Interviewer: The binder covers a stretch of strands and connecting loops on a bacterial DDE-type integrase/transposase/recombinase, possibly a single domain of it.

The target sequence is: TGQPYQVAENVLNREFQADRPLQKLVTDITYLPFGPKQLYLSSIQDLFNGEIIAYSIGDCQNVAFVLDTLSQLPSLPEGCTLHSDQGSVYTSYAYQQKIKERGITMSMSRKG

The starting 91-residue minibinder is: LFEEARAEMQRMMDLVHRLIRHGTEGEVAAVVRDLKRKADYYTARVEAFEAAGEPDTEEGVYAQFLRIIYRTLHRRAATFLRKFKARRAAQ

In silico complex, binder last:
Amino acid sequence: TGQPYQVAENVLNREFQADRPLQKLVTDITYLPFGPKQLYLSSIQDLFNGEIIAYSIGDCQNVAFVLDTLSQLPSLPEGCTLHSDQGSVYTSYAYQQKIKERGITMSMSRKG
Amino acid sequence: LFEEARAEMQRMMDLVHRLIRHGTEGEVAAVVRDLKRKADYYTARVEAFEAAGEPDTEEGVYAQFLRIIYRTLHRRAATFLRKFKARRAAQ
């Protein structure tokens, strides 16, 4: 992710740096164990300033959970990208349809 | 303690989110310091439960949960503060 660090990070930073709010967003789910129970944190982060601009806390990581987080986003400028892993909730039809409705360009990390 | 952990997580997420959107640099810096202090406190609590052979008690898992939350929030708030300072320095 940044190991040939100074040169690669500058190139990647130009490719992944955002110079305005709401241009490049990242979403993920954080697993939060509590003994035999668990919670999940779904978040969307704006890479411009590191701000968490949307978040949901729940005990199920289903598609409805990540759609709730997505619904919290404000109006987005043209060309806004959203990056995620290839988790089944993000690759689901319902999520991808909502992404298209919002005009978001989806980006996903590669498996492996 | 599970419901208390959920409530604390919700409270802290809301607080940090609002502060980043509306707080001064000094207010954000103060919260970054507070989050670090709390992350360190719960790290020590987890270590104490482990040393006592009690990591899986309700109190032990509560400490483990809050350690994760405060470390996560500290990292994200600290990143925000660094970027905010860098942009102000470039003006």

How do they meet?

Designer: All structures and outcomes here are computed predictions, not measurements, and real binding may differ. The binder's first and third helices cover a hydrophobic patch formed by target L32, F34 and L39, extend across target I52, Y55 and I57, and reach the target's L47 to E51 loop. Each variant is compared with the reference, the best design so far.

Interviewer: Is the interaction likely to be reinforced by A5T+F80M?

Designer: No, it is predicted to be severely undermined. In the reference, binder A5 on the first helix rests against target F34, and binder F80 on the third meets target N49. The variant has no reliable placement on the target, so there are no new contacts to explain the loss or single out either replacement.

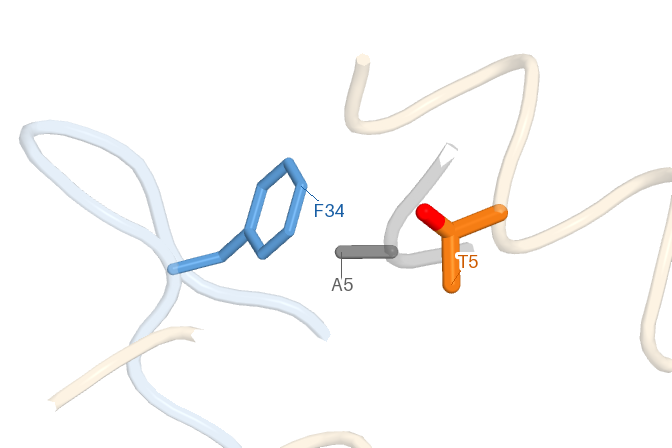
A5T beside target F34, with the old side chain gray, the new one orange and the target blue. Dashes in these pictures mark polar contacts in a single prediction; the discussion ignores those that don't recur across predictions.

Interviewer: Would ordering R21K+I68R give me a better binder?

Designer: No, an equivalent one is predicted, so the reference stays. Binder R21 forms a salt bridge with target E51, which the shorter lysine hardly reaches. Arginine at binder position 68 still lies against target L32 and P33, perhaps using its aliphatic stem as a substitute for isoleucine.

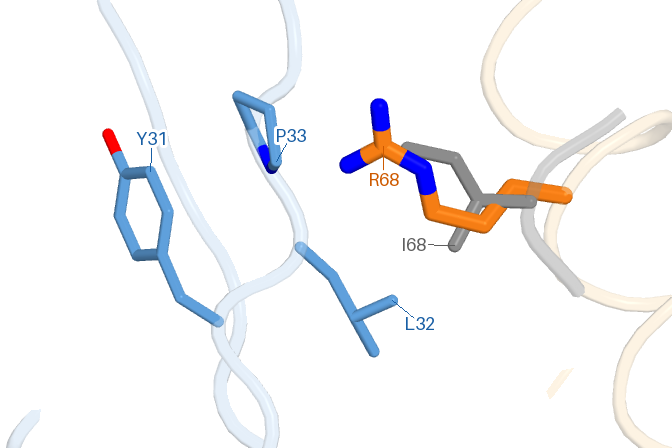
I68R with target Y31, L32 and P33.

Interviewer: What is your best estimate for V61Y+R76K: does it strengthen, weaken or preserve binding?

Designer: It strengthens predicted binding, and becomes the reference. Both replacements sit on the third helix. Binder V61 touches target F34 and G35, and the larger tyrosine extends along that turn to P36. Binder K76 keeps arginine's contact with target I52 and adds a hydrogen bond to target Q45. This pair alone cannot show which matters.

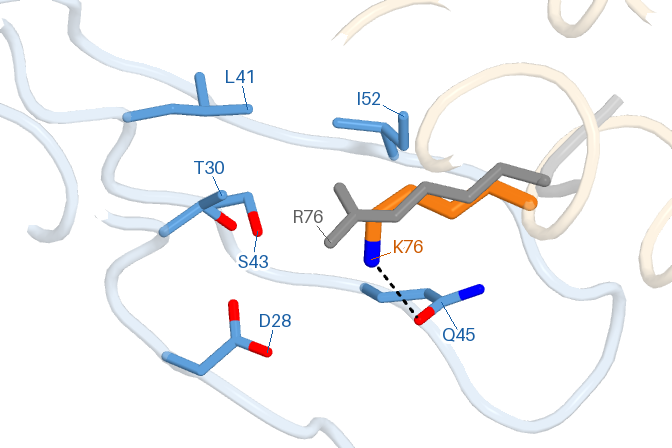
R76K with target D28, T30, L41, S43, Q45 and I52.

Interviewer: Is F80Y likely to reinforce the interaction?

Designer: No, the prediction leaves it as is. Binder F80 lies along target N49, G50 and E51, whereas tyrosine keeps only N49. Its hydroxyl gains no hydrogen bond to this polar loop, and phenylalanine stays.

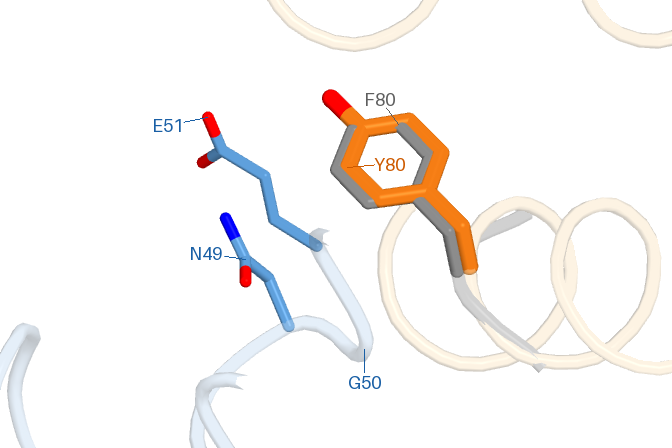
F80Y beside target N49, G50 and E51.

Interviewer: Would I get a better binder by ordering Y61K+F65W?

Designer: No, a far worse one is expected. Binder Y61 covers the target's F34 to P36 turn, and binder F65 sits among target L32, F34 and L39. With both replaced, no dependable binding arrangement emerges. Tryptophan may crowd the patch, or lysine may cover the turn poorly, but both are guesses.

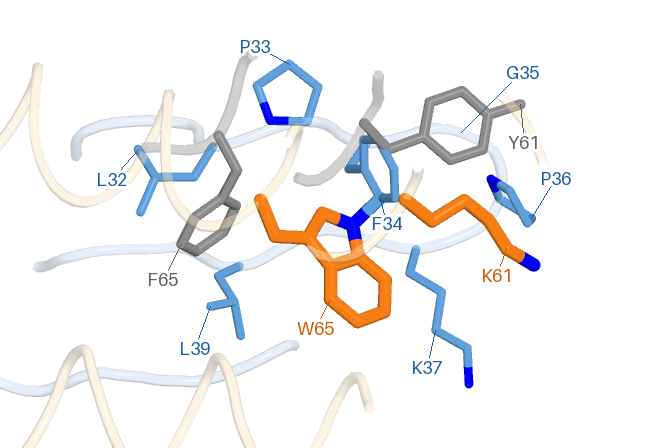
Y61K+F65W with target L32 through K37 and L39.

Interviewer: How do you estimate D14W affects binding?

Designer: It preserves it, by this prediction, and is not carried forward. Binder D14, on the first helix, hydrogen bonds to target Y55. Tryptophan keeps a hydrogen bond to that tyrosine through the backbone, which may explain why such a different side chain is tolerated.

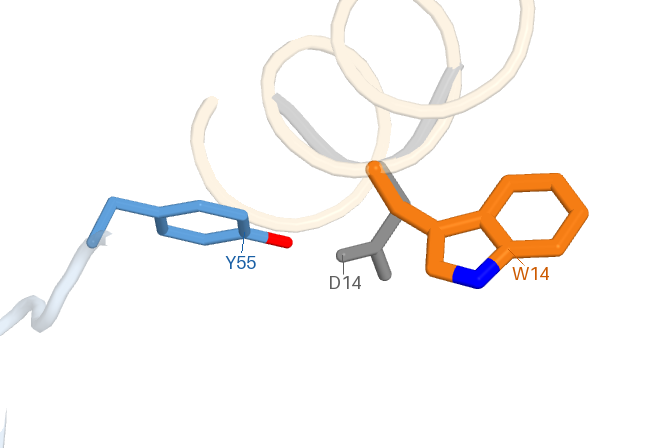
D14W beside target Y55.

Interviewer: Is the interaction likely to gain from F2L+Y62F?

Designer: No, it is predicted to be undermined. Binder F2, at the start of the first helix, touches target F34, K37 and L39, and leucine loses K37. Binder position 62 keeps a ring against target F34 with or without its hydroxyl. That casts suspicion on F2L, though the pair does not isolate it.

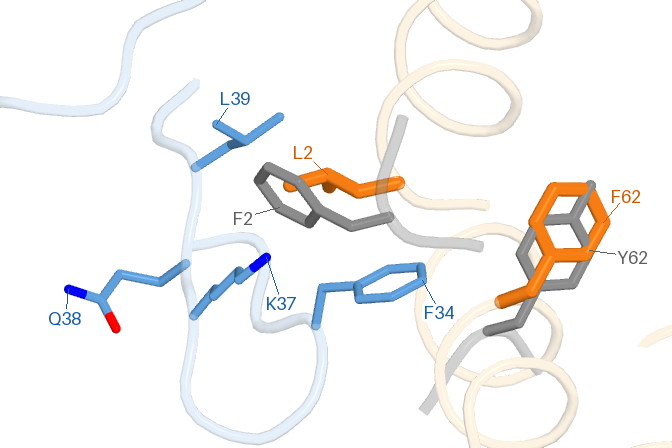
F2L+Y62F with target F34, K37, Q38 and L39.

Interviewer: Would ordering F2L+F80H improve on what I have?

Designer: No, the predicted binder is worse. Here leucine keeps target F34, K37 and L39. Histidine gives up target G50 and E51, but stays against N49 and hydrogen bonds to its backbone. Elsewhere, binder M9 loses target L39 and binder H17 loses target Y55, so the new hydrogen bond comes with thinner packing.

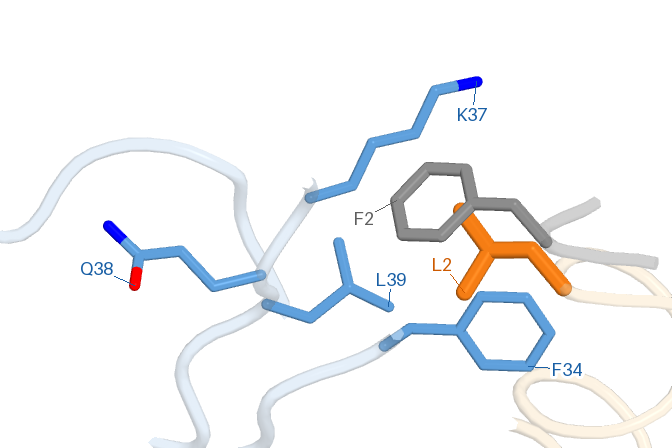
F2L with target F34, K37, Q38 and L39.

Interviewer: And your estimate for F2L alone?

Designer: It weakens predicted binding. Leucine holds target F34 and L39 but loses K37, and binder M9 and H17 lose the same contacts as in both paired variants. F2L is therefore enough to do harm. I infer that the broad phenyl ring helps seat the whole first helix.

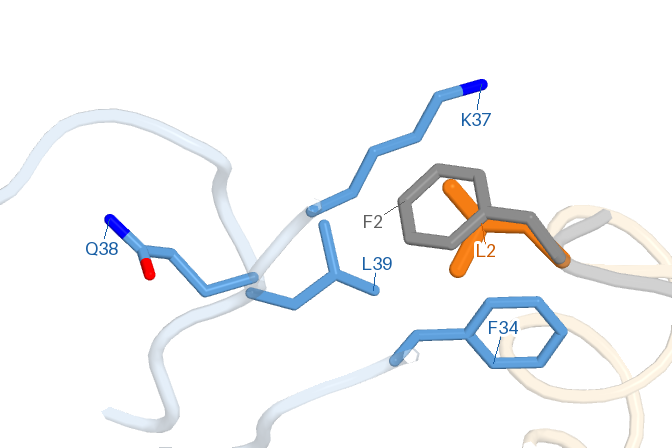
F2L beside target F34 and K37 through L39.

Interviewer: Is Y61E likely to reinforce the interaction?

Designer: No, it is expected to undermine it. Glutamate still meets target F34 and G35 but misses P36. Aromatic rings often stack well on proline, and a flexible, charged side chain probably makes a poorer cover for this nonpolar turn.

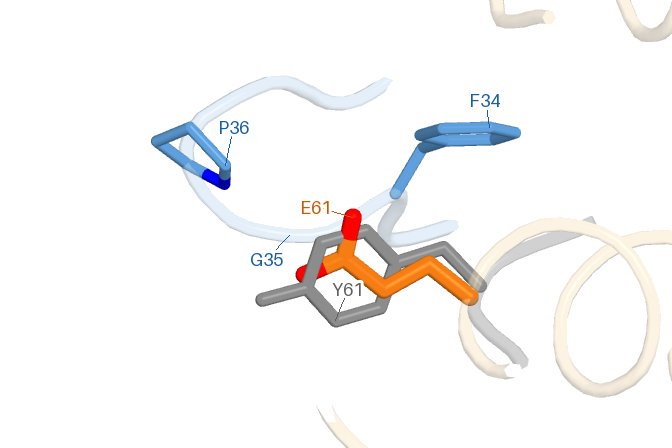
Y61E with target F34, G35 and P36.

Interviewer: Would F2V+E58I be a better binder to order?

Designer: No, a far worse one in the prediction. Valine still touches target F34, K37 and L39. Binder E58, on the third helix, only grazes target F34, and isoleucine there makes no lasting contact. Those contacts hardly explain so large a drop, though losing the ring at binder position 2 fits the leucine results.

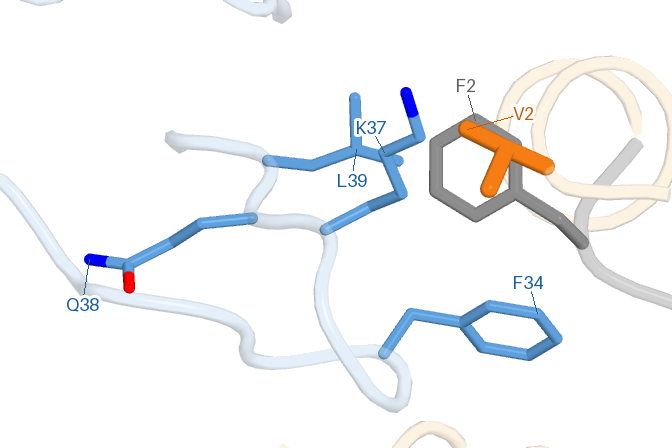
F2V with target F34, K37, Q38 and L39.

Interviewer: Does K76R strengthen, weaken or preserve binding, by your estimate?

Designer: It preserves it, as modelled, and lysine stays. The restored arginine leans on target Q45 and I52 without lysine's hydrogen bond to Q45. That bond seems to matter little, which points to V61Y as the source of the earlier gain.

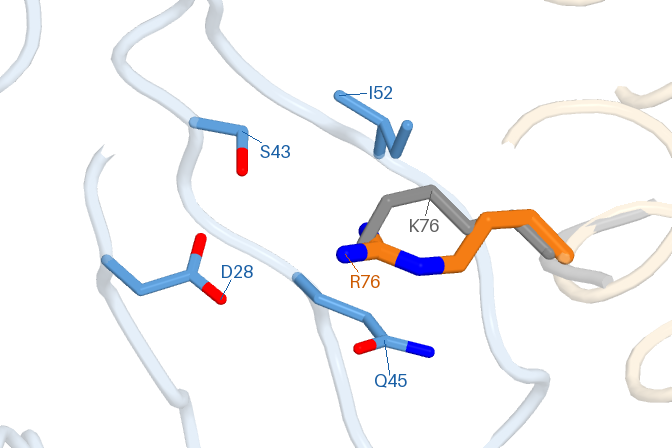
K76R with target D28, S43, Q45 and I52.

Interviewer: Is the interaction likely to be reinforced by Q10R+L73I?

Designer: No, it is predicted to stay as it is. At binder position 10, arginine keeps glutamine's contact with target I57 but drops the hydrogen bond to target Y55. Binder L73 only brushes target I52, and isoleucine has no consistent partner. Neither lost contact looks essential, and the reference stands.

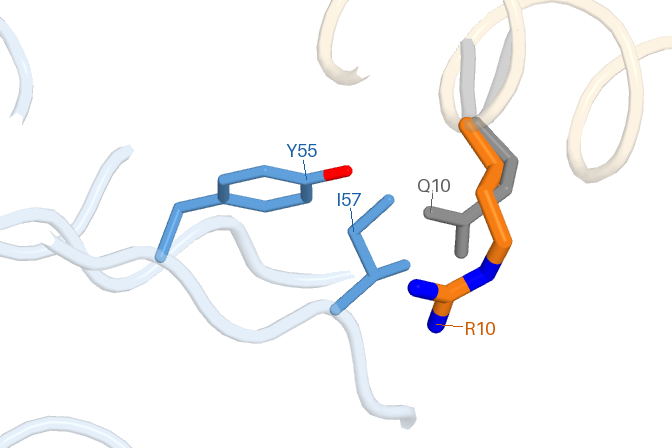
Q10R beside target Y55 and I57.

Interviewer: Would ordering L1K give me a better binder?

Designer: No, an equivalent one is expected, so leucine remains. Binder L1, just ahead of the first helix, scarcely reaches target F34. Lysine lies against that ring, presumably through its hydrocarbon stem, without evident benefit.

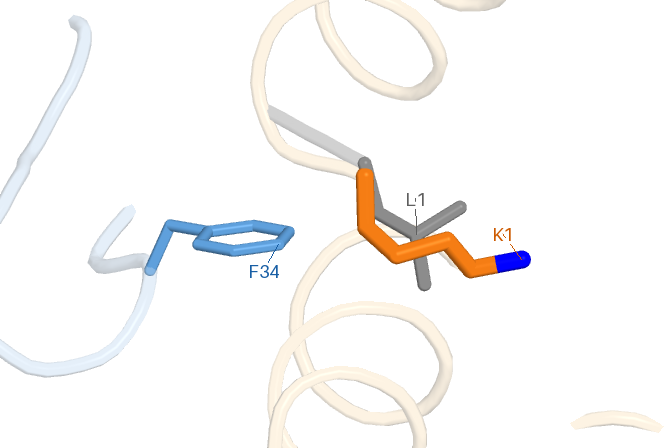
L1K beside target F34.

Interviewer: What is your best estimate for F65I?

Designer: It strengthens computed binding and becomes the reference. Isoleucine keeps phenylalanine's contacts with target L32, F34 and L39 and adds P33. The first helix adjusts too: binder L1 gains target F34 and binder F2 gains target Q38, while binder A5 leaves target F34. A compact, branched hydrophobe may fit this patch more snugly than a ring.

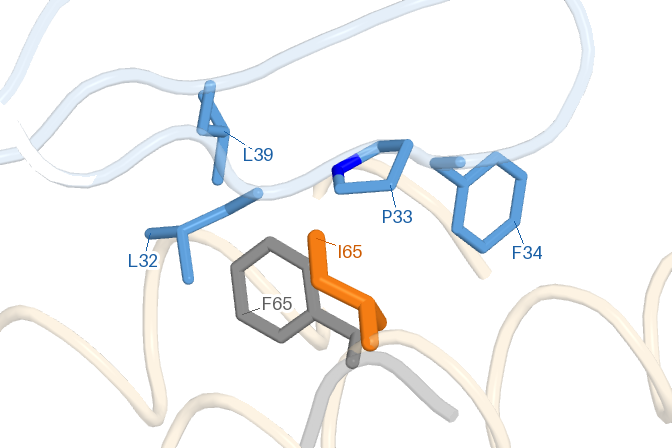
F65I with target L32, P33, F34 and L39.

Interviewer: Is R21K+I65N likely to reinforce the interaction?

Designer: No, it is predicted to undermine it badly. Asparagine hydrogen bonds to the backbone of target L32 and P33 but keeps nonpolar contact only with F34. Lysine again loses the salt bridge to target E51. Because R21K is tolerated in the earlier pair, I suspect the cost of burying a polar amide at binder position 65.

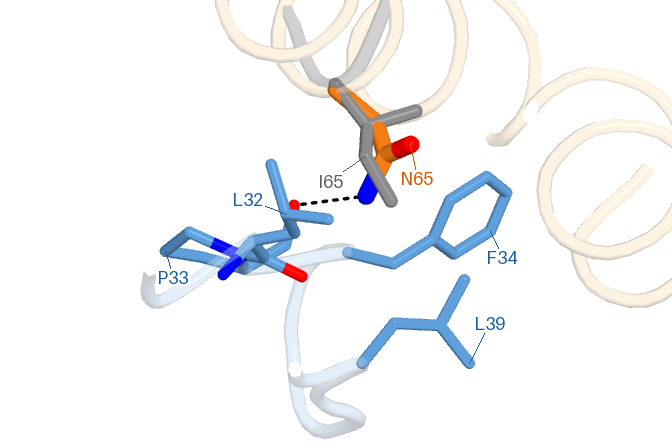
I65N with target L32, P33, F34 and L39.

Interviewer: Would I have a better binder with H17F?

Designer: No, an equivalent one by prediction, so histidine stays. Binder H17, on the first helix, contacts target Y55, and phenylalanine spreads onto target I52 and I53 as well. The chemistry looks suitable, but wider contact does not by itself improve a design.

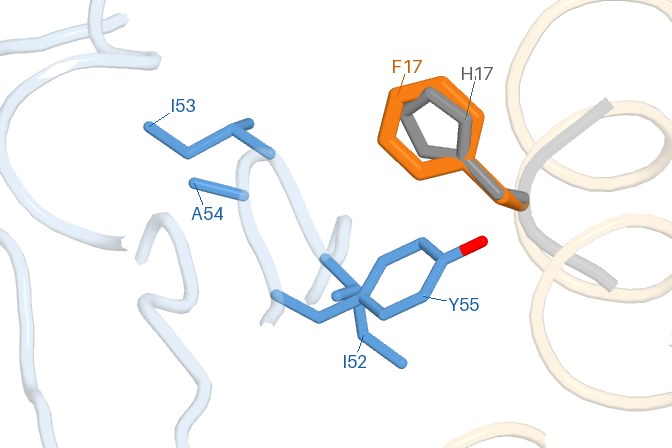
H17F with target I52, I53, A54 and Y55.

Interviewer: Do you estimate that L1V strengthens, weakens or preserves binding?

Designer: It weakens predicted binding sharply. Both side chains touch target F34, but with valine, binder E58 and Y62 lose their contacts with that ring. The shorter, branched residue may disturb the cluster around it. That is tentative, since lysine is tolerated here in the previous reference and the direct contact does not explain the drop.

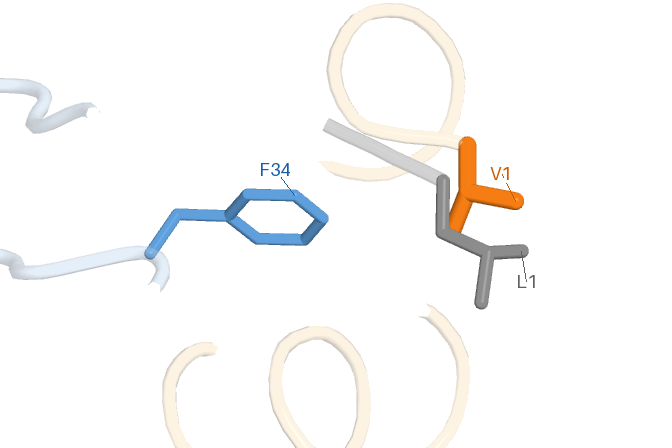
L1V beside target F34.

Interviewer: Is the interaction likely to be reinforced by I69F?

Designer: Yes, it is predicted to be reinforced, and this becomes the reference. Oddly, binder I69 on the third helix sits against target L32, while phenylalanine only skims it. Elsewhere, binder M9 trades target L41 and I57 for L39, binder K76 settles against target Q45, and binder F80 reaches target E51. The ring may change how the helices sit, since its own contact does not explain the gain.

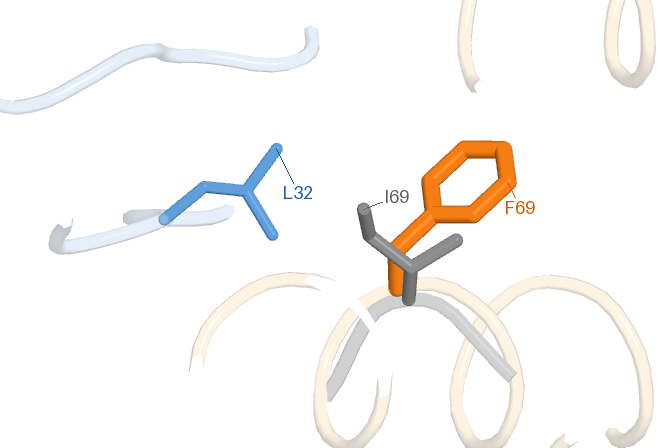
I69F beside target L32.

Interviewer: Which design ranks best overall?

Designer: The one carrying V61Y+F65I+I69F+R76K, predicted to bind far better than the start.

Its sequence is: LFEEARAEMQRMMDLVHRLIRHGTEGEVAAVVRDLKRKADYYTARVEAFEAAGEPDTEEGYYAQILRIFYRTLHRKAATFLRKFKARRAAQ

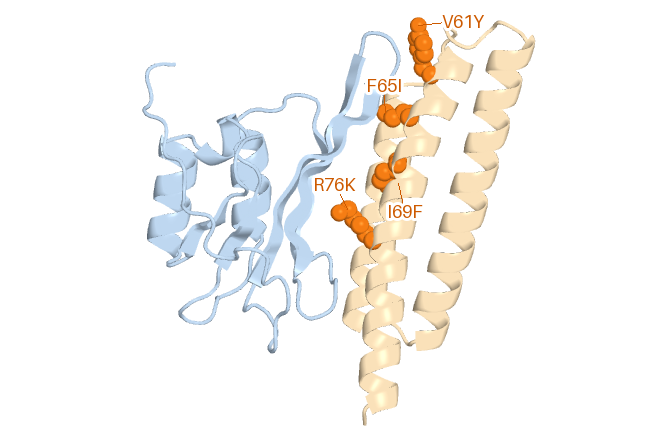
The whole final complex, with the target pale blue, the binder pale orange and side chains that differ from the start as orange spheres.

Interviewer: So what does this target want from a binder?

Designer: The predictions favor close nonpolar cover around target L32, F34 and L39 and the neighboring turn. On the binder, that means phenylalanine at position 2, tyrosine at 61 reaching target P36, and a compact isoleucine at 65, with L1, M9 and Y62 around them. They also favor phenylalanine at 69, probably for an indirect reason.

Farther along, binder M13 covers target L41, I52 and Y55, while binder R6, K83 and R87 hydrogen bond to the target backbone, though no variant tests these. Binder positions 10, 14, 17, 76 and 80 each accept an alternative with little predicted change.

The predictions argue against a smaller aliphatic residue at binder position 2, valine at 1, glutamate at 61 and, less certainly, a polar or very bulky residue at 65. They favor a good fit around target F34 over extra hydrogen bonds or added contacts elsewhere.